# Mutations in a nanobody against bacterial thioredoxin

The target, bacterial thioredoxin: MSNDAIELTTDNFEAEVLESDLPVVVDFWAEWCGPCKALSPLVDELAAEYDGQVKVGKVDIDSNTHLANEHRIQAVPTLIFFHKGHVLRRLTGNVSRSQLEEMFEQLVEVAEEDEA

The starting nanobody, numbered sequentially: QVQLVESGGGLVQTGDSLRLSCAASGRTFSIDVMGWFRQAPGKERELVAAIVVGDGITYYADFAKGRFTISRDNAKNMLYLRMSSLKPEDTAVYYCAAYVLYTSGGAVYYNDYWGQGTQVTVSS

Computed backbone of the complex, before any changes:
């Protein structure tokens, strides 16, 4: 991993996501999830592209069952978009690269507007 | 739907081996993934090992690699966990789990079923 997507667990989620100064995209995944494996490289590429503007993290739902339940995960992959500790969007299933890029651009725009 | 009953837990010494068993009944043809999880006092339940029923692909948590082996007898609907070189930190309630999966819209939805657990205690 390039250091751009971080491993999120019950122990670090509050600090890394809820208390983050940056908008955060969280990828909930599982080892048995084929579509998760297909999405993972795209998520990693975008994490690198938006480093310093958007924080990207991944949660293994089997290793973090309480965290997955707390966010009511019923399917994988699920992407949850956070800003200032609040959920802005949830996406479940496949997304195209262009759709995901647009969502990342919108997060950057929202964060920059809040600073103005 | 799916019922799971664990057995084989107990009190053992550091370095011992132990085999856990899980009997599945009910709608067992629907099961896509089975696994063992554990929960020590004050800790979150965590994956130990999982097996995909159809192709037999296995996954292990880092602490289990090289010490634990998951296996399944498809004809008997039995799941096993052979644990060797046990350490006090392996002390936990061990749960059998089964997932029924279905895919829609590029997402994998899951219903999970759990046993009541079997206690494993490893003394020093």
């Amino acid at each position: 991993m390039s250091n751009d997507a971080i491993e999120l667990t019950t122990d670090n989620f509050e600090a890394e996501v809820l208390e983050s100064d940056l908008p955060v995209v969280v990828d909930f995944w599982a080892e048995w999830c084929g579509p998760c494996k297909a999405l993972s490289p795209l998520v990693d590429e975008l994490a690198a592209e938006y480093d310093g503007q958007v924080k990207v993290g991944k949660v293994d739902i089997d290793s973090n069952t309480h965290l997955a339940n707390e966010h009511r995960i019923q399917a994988v992959p699920t992407l949850i978009f956070f800003h200032k500790g609040h959920v802005l969007r949830r996406l479940t299933g496949n997304v195209s690269r262009s759709q995901l890029e647009e969502m990342f651009e919108q997060l950057v725009e929202v964060a920059e507007e809040d600073e103005a | 739907q799916v019922q799971l009953v664990e057995s084989g837990g107990g009190l053992v010494q550091t370095g011992d081996s132990l085999r856990l068993s899980c009997a599945a009944s009910g709608r067992t043809f629907s099961i896509d993934v089975m696994g063992w999880f554990r929960q020590a006092p004050g800790k979150e339940r965590e994956l130990v090992a999982a097996i995909v029923v159809g192709d037999g692909i296995t996954y292990y948590a880092d602490f289990a690699k090289g010490r634990f082996t998951i296996s399944r007898d498809n004809a008997k609907n039995m799941l096993y966990l052979r644990m060797s070189s046990l350490k006090p930190e392996d002390t936990a309630v061990y749960y059998c789990a089964a997932y029924v999966l279905y895919t829609s819209g590029g997402a994998v939805y899951y219903n999970d079923y759990w046993g009541q657990g079997t206690q494993v205690t490893v003394s020093s």

All structures and outcomes here were computed predictions, and none came from an assay.

(1) The likely effect of p.Ala107Gly, p.Tyr109Lys and p.Tyr110Asp was that binding got much weaker. No reliable pose emerged. These CDR3 residues had rested against target Thr92, Ala75 and a patch including Trp32 and Ile61, respectively. A charged aspartate probably suited that largely nonpolar patch poorly.

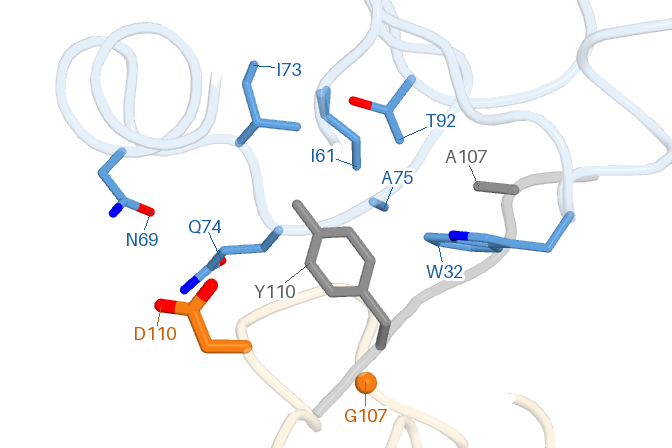
Mutations p.Tyr110Asp and p.Ala107Gly overlaid on the earlier pose near target Trp32, Ile61 and Thr92, with old side chains gray, new ones orange and target residues blue. Throughout, dashed lines are the polar contacts of just the one model drawn; only those that persist from model to model count as bonds in the text.

(2) With p.Tyr99Asn and p.Val108His, the modelled complex seemed far more loosely bound, and its arrangement was uncertain. In CDR3, Tyr99 had touched target Trp32 and hydrogen-bonded to Asp62, while Val108 had fitted against target Trp32, Cys33 and Pro35. Both replacements plausibly gave up hydrophobic contact.

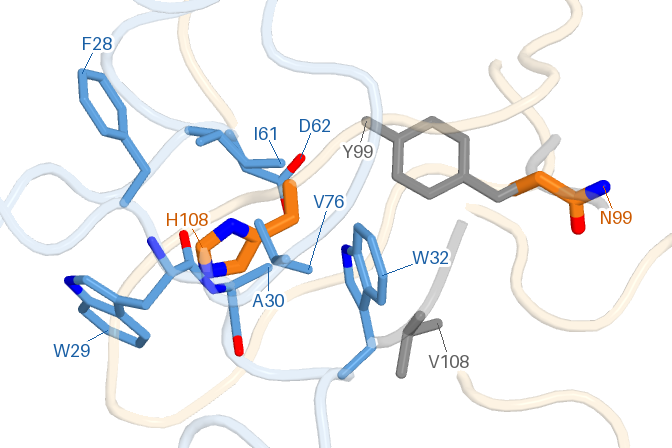
Mutations p.Val108His and p.Tyr99Asn overlaid on the earlier pose near target Trp32, Asp62 and Val76.

(3) Adding p.Tyr99Phe, p.Leu101Phe and p.Val108Gly was predicted to make binding much weaker. All three original residues had met target Trp32. The variant could not be placed with confidence, perhaps because Phe99 lacked a hydroxyl for target Asp62 and Gly108 had no side chain to pack.

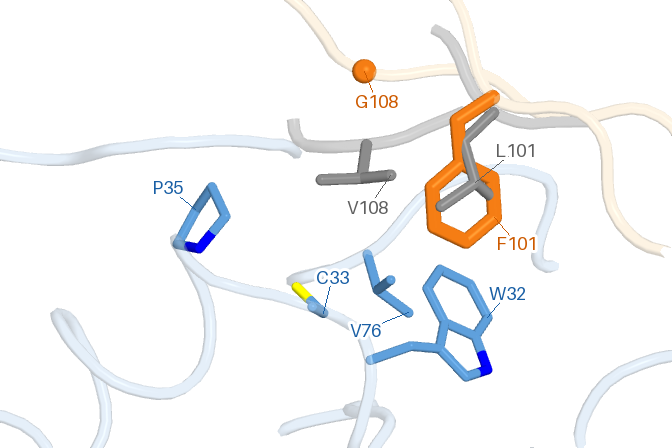
Mutations p.Val108Gly and p.Leu101Phe overlaid on the earlier pose near target Trp32, Cys33 and Pro35.

(4) Predicted binding strength for the p.Tyr99Arg, p.Leu101Ala and p.Tyr109Asp variant was far lower than for the running best. Arginine could in principle have paired with target Asp62, but no dependable pose appeared. Reduced nonpolar contact with target Trp32 and Ala75 may have outweighed any attraction.

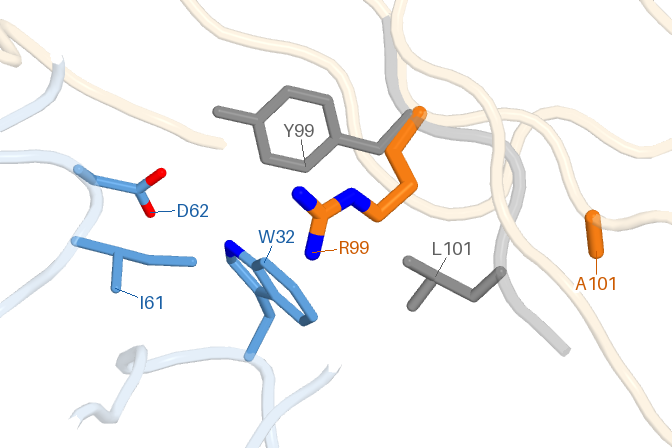
Mutations p.Tyr99Arg and p.Leu101Ala overlaid on the earlier pose near target Trp32 and Asp62.

(5) The likely effect of p.Tyr59Met, p.Leu101Glu and p.Tyr110Thr was a large loss of binding, with the pose unresolved. Tyr59, in CDR2, had hydrogen-bonded to target Lys37 and the Glu31 backbone. The other two mutations put a charge and a small polar group where hydrophobic side chains had flanked target Trp32, probably a poor exchange.

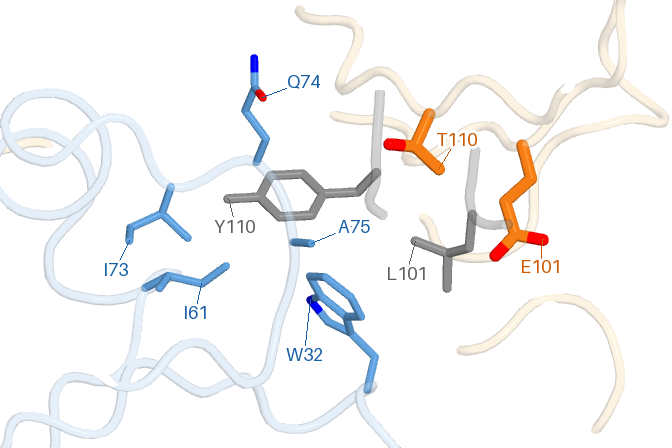
Mutations p.Tyr110Thr and p.Leu101Glu overlaid on the earlier pose near target Trp32, Ile61 and Ala75.

(6) With p.Tyr59Asp, p.Tyr99Ile and p.Tyr110Arg, the modelled complex seemed more loosely bound. Arg110 still touched target Trp32 and formed a salt bridge with Asp62, but lost the tyrosine's other contacts. Asp59 and Ile99 made no lasting contact, and binder Val33, Phe37 and Glu44 lost their links to target Trp32, Asp62 and Thr10, respectively. One salt bridge apparently could not compensate.

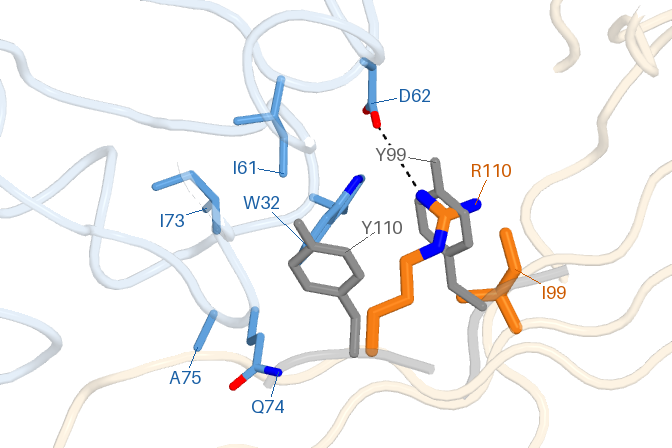
Mutations p.Tyr110Arg and p.Tyr99Ile near target Trp32, Ile61 and Asp62.

(7) Adding p.Tyr59Trp, p.Tyr99Asn and p.Tyr110Phe was expected to weaken binding greatly, and gave no trustworthy pose. Positions 59 and 110 stayed aromatic, whereas asparagine was probably too short to bridge target Trp32 and Asp62 as Tyr99 had.

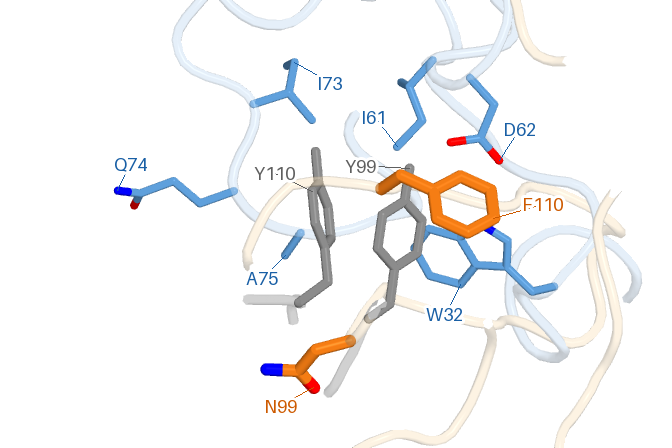
Mutations p.Tyr110Phe and p.Tyr99Asn overlaid on the earlier pose near target Trp32, Ile61 and Asp62.

(8) Computed binding strength for the p.Tyr99Phe and p.Tyr110Ala variant was far below that of the running best. Its placement was uncertain. The hydroxyl that had bonded to target Asp62 was gone, as was the ring that had spanned target Trp32, Ile61, Gln74 and Ala75. Either loss could have been responsible.

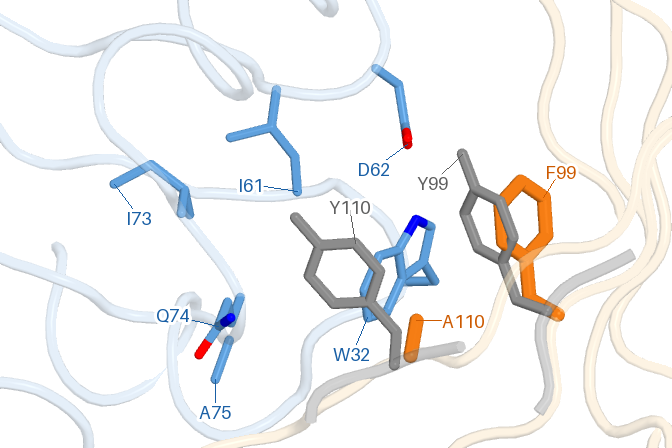
Mutations p.Tyr110Ala and p.Tyr99Phe near target Trp32, Ile61, Asp62 and Ala75.

(9) The likely effect of p.Ile57Thr and p.Tyr110Phe was that binding got stronger, and this variant became the running best. Phe110 gave up tyrosine's hydrogen bond to the target Ile73 backbone and packed against that residue instead, keeping its other contacts and its backbone bond to target Gln74. The site thus appeared to need the ring more than the hydroxyl. Position 57, in CDR2, had no persistent contact before or after, though an indirect contribution remained possible.

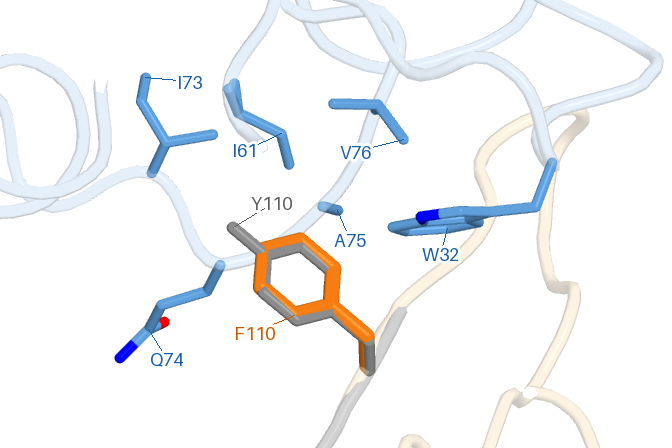
Mutation p.Tyr110Phe among target Trp32, Ile61, Ile73, Gln74 and Ala75.

(10) With p.Tyr59Gly, p.Ala107Arg and p.Tyr109Asp, the predicted complex seemed much more loosely bound and had no settled pose. The mutations removed the rings that had lain against target Glu31 and Ala75, and may have crowded target Thr92 with a long, charged side chain.

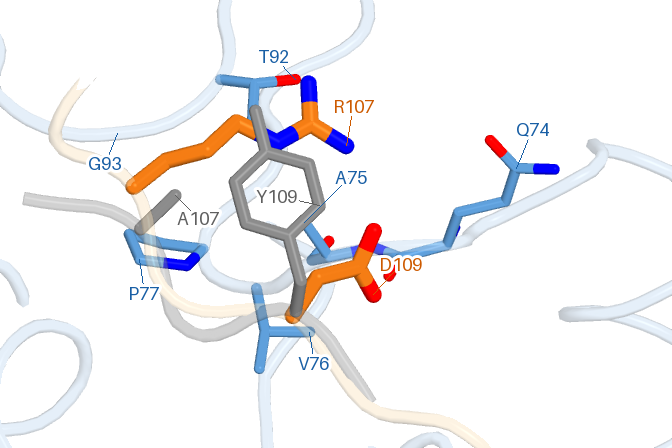
Mutations p.Ala107Arg and p.Tyr109Asp overlaid on the earlier pose near target Ala75 and Thr92.

(11) Adding p.Leu101Asn, p.Val108Ile and p.Asn111His was predicted to make binding weaker. Ile108 preserved valine's contacts, including the backbone bond to target Val76, and binder Phe110 gained contact with Val76. Position 111 stayed clear of the target. Polar Asn101, however, only grazed target Trp32, where leucine had packed, making it the likeliest cause.

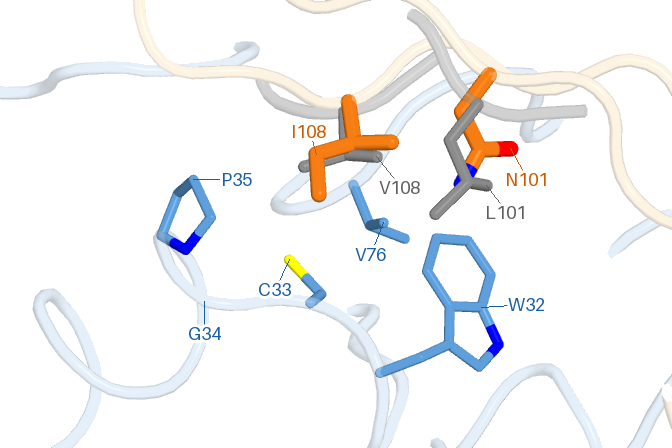
Mutations p.Val108Ile and p.Leu101Asn near target Trp32, Cys33 and Pro35.

(12) Predicted binding strength for the p.Leu101Phe, p.Tyr102Arg and p.Asp112Leu variant was higher than for the running best, which it replaced. Phe101 lay against target Trp32 as leucine had, perhaps offering the indole a broader surface, and framework Glu44 gained a hydrogen bond to the target Thr65 backbone. Positions 102 and 112 made no stable contact in either form, but the gain could not be assigned to one mutation.

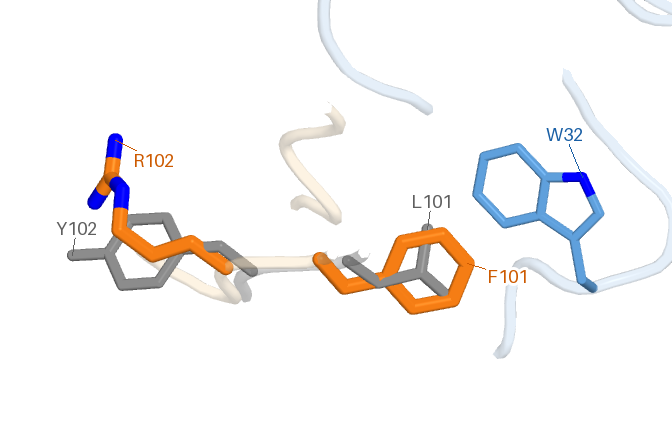
Mutations p.Leu101Phe and p.Tyr102Arg, shown with target Trp32.

(13) The likely effect of p.Gly105Gln, p.Gly106His and p.Val108Trp was that binding got far weaker. The backbone hydrogen bond to target Asn94 moved from position 105 to His106, and binder Glu44 lost contact with target His66. Trp108 kept valine's contacts and also reached target Cys33 and Gly34. The contacts hardly explained so large a drop; replacing two flexible glycines and adding bulk may have strained the loop.

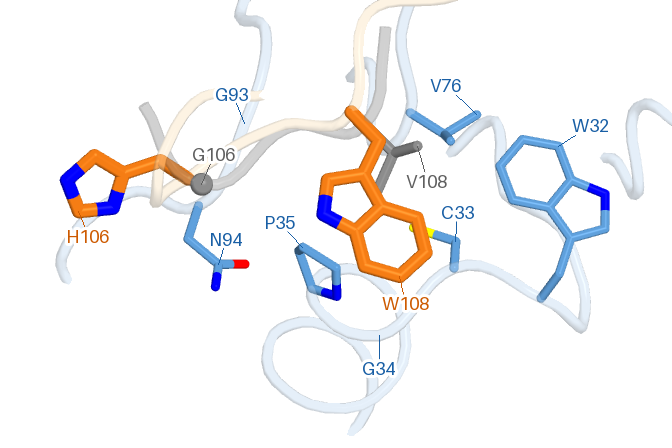
Mutations p.Val108Trp and p.Gly106His near target Trp32, Pro35 and Asn94.

(14) With p.Tyr99Asp, p.Gly106Ala and p.Phe110Tyr, the modelled complex seemed much more loosely bound, with no credible pose. Tyr110 had been tolerated in the starting design, and Gly106 had only brushed the target. Suspicion fell mainly on Asp99, which put a negative charge where tyrosine had bonded to target Asp62.

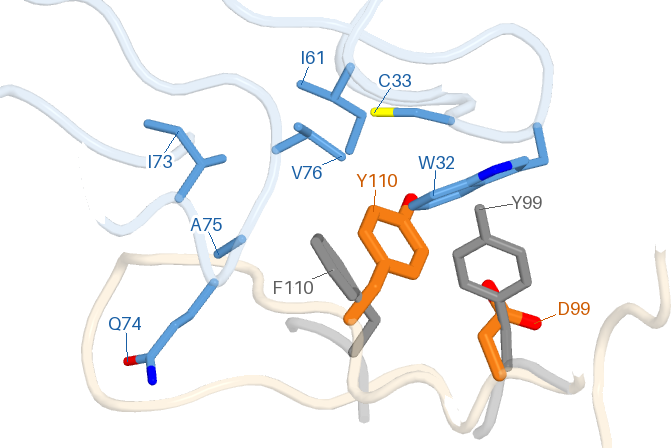
Mutations p.Phe110Tyr and p.Tyr99Asp overlaid on the earlier pose near target Trp32, Ile61 and Gln74.

(15) Adding p.Tyr99Thr and p.Phe101Leu was expected to make binding much weaker, and left the pose in doubt. Leu101 had packed against target Trp32 in earlier designs, which pointed to Thr99. Threonine retained a hydroxyl, but probably lacked the reach and ring needed to engage both target Asp62 and Trp32.

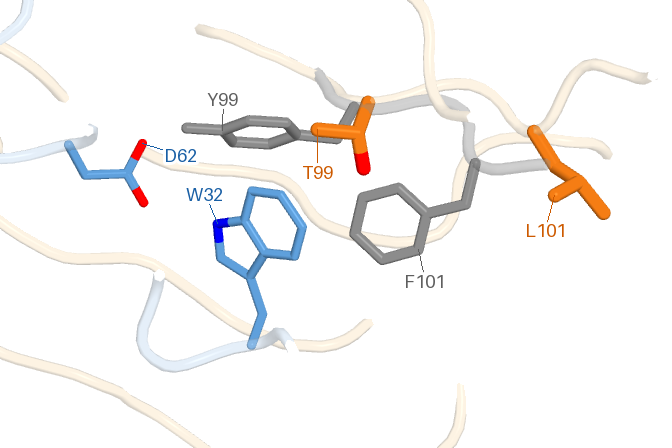
Mutations p.Phe101Leu and p.Tyr99Thr overlaid on the earlier pose near target Trp32 and Asp62.

(16) Predicted binding strength for the p.Tyr59Phe, p.Thr103Tyr and p.Ser104Tyr variant was higher than for the running best, and all three mutations were kept. Phe59 still packed against target Glu31 and Trp32, although the hydrogen bond to the Glu31 backbone was lost. Positions 103 and 104 had no sustained target contact before or after, so the contacts left the gain unexplained.

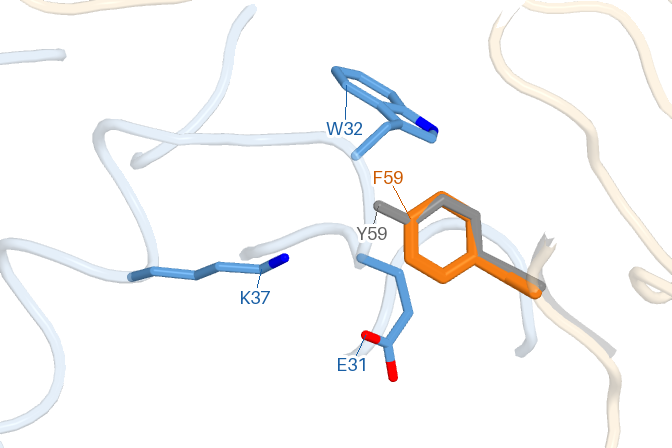
Mutation p.Tyr59Phe near target Glu31, Trp32 and Lys37.

Variant 16, which also carried the mutations of variants 9 and 12, was the best overall. It had a confidently modelled interface and was predicted to bind far better than the starting nanobody.

Its sequence: QVQLVESGGGLVQTGDSLRLSCAASGRTFSIDVMGWFRQAPGKERELVAAIVVGDGTTFYADFAKGRFTISRDNAKNMLYLRMSSLKPEDTAVYYCAAYVFRYYGGAVYFNLYWGQGTQVTVSS

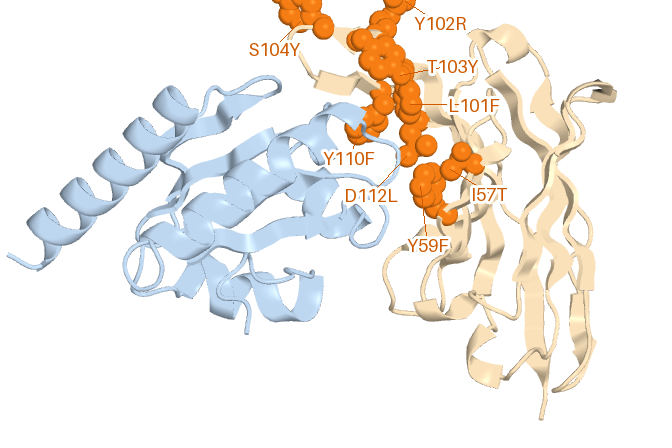
The final complex, with the target pale blue, the binder pale orange and side chains that differ from the start as orange spheres.

The predictions favored a hydrophobic, largely aromatic collar around target Trp32, formed by binder Val33, Phe59, Tyr99, Phe101, Val108 and Phe110. Tyr99 also bonded to target Asp62, and every variant replacing it fared worse, although it was never mutated alone. Phenylalanine suited positions 59, 101 and 110, while a compact hydrophobic residue appeared to suit 108 and tyrosine 109.

Backbone hydrogen bonds tied binder positions 105, 108 and 110 to target Asn94, Val76 and Gln74. Framework Phe37, Glu44, Arg45 and Leu47 held a second patch around target Thr10 and Asp62 to His66. With the caution that mutations always came in groups, the predictions argued against charged or small side chains around target Trp32, against charge at binder position 109, and against added bulk across binder positions 105 to 108.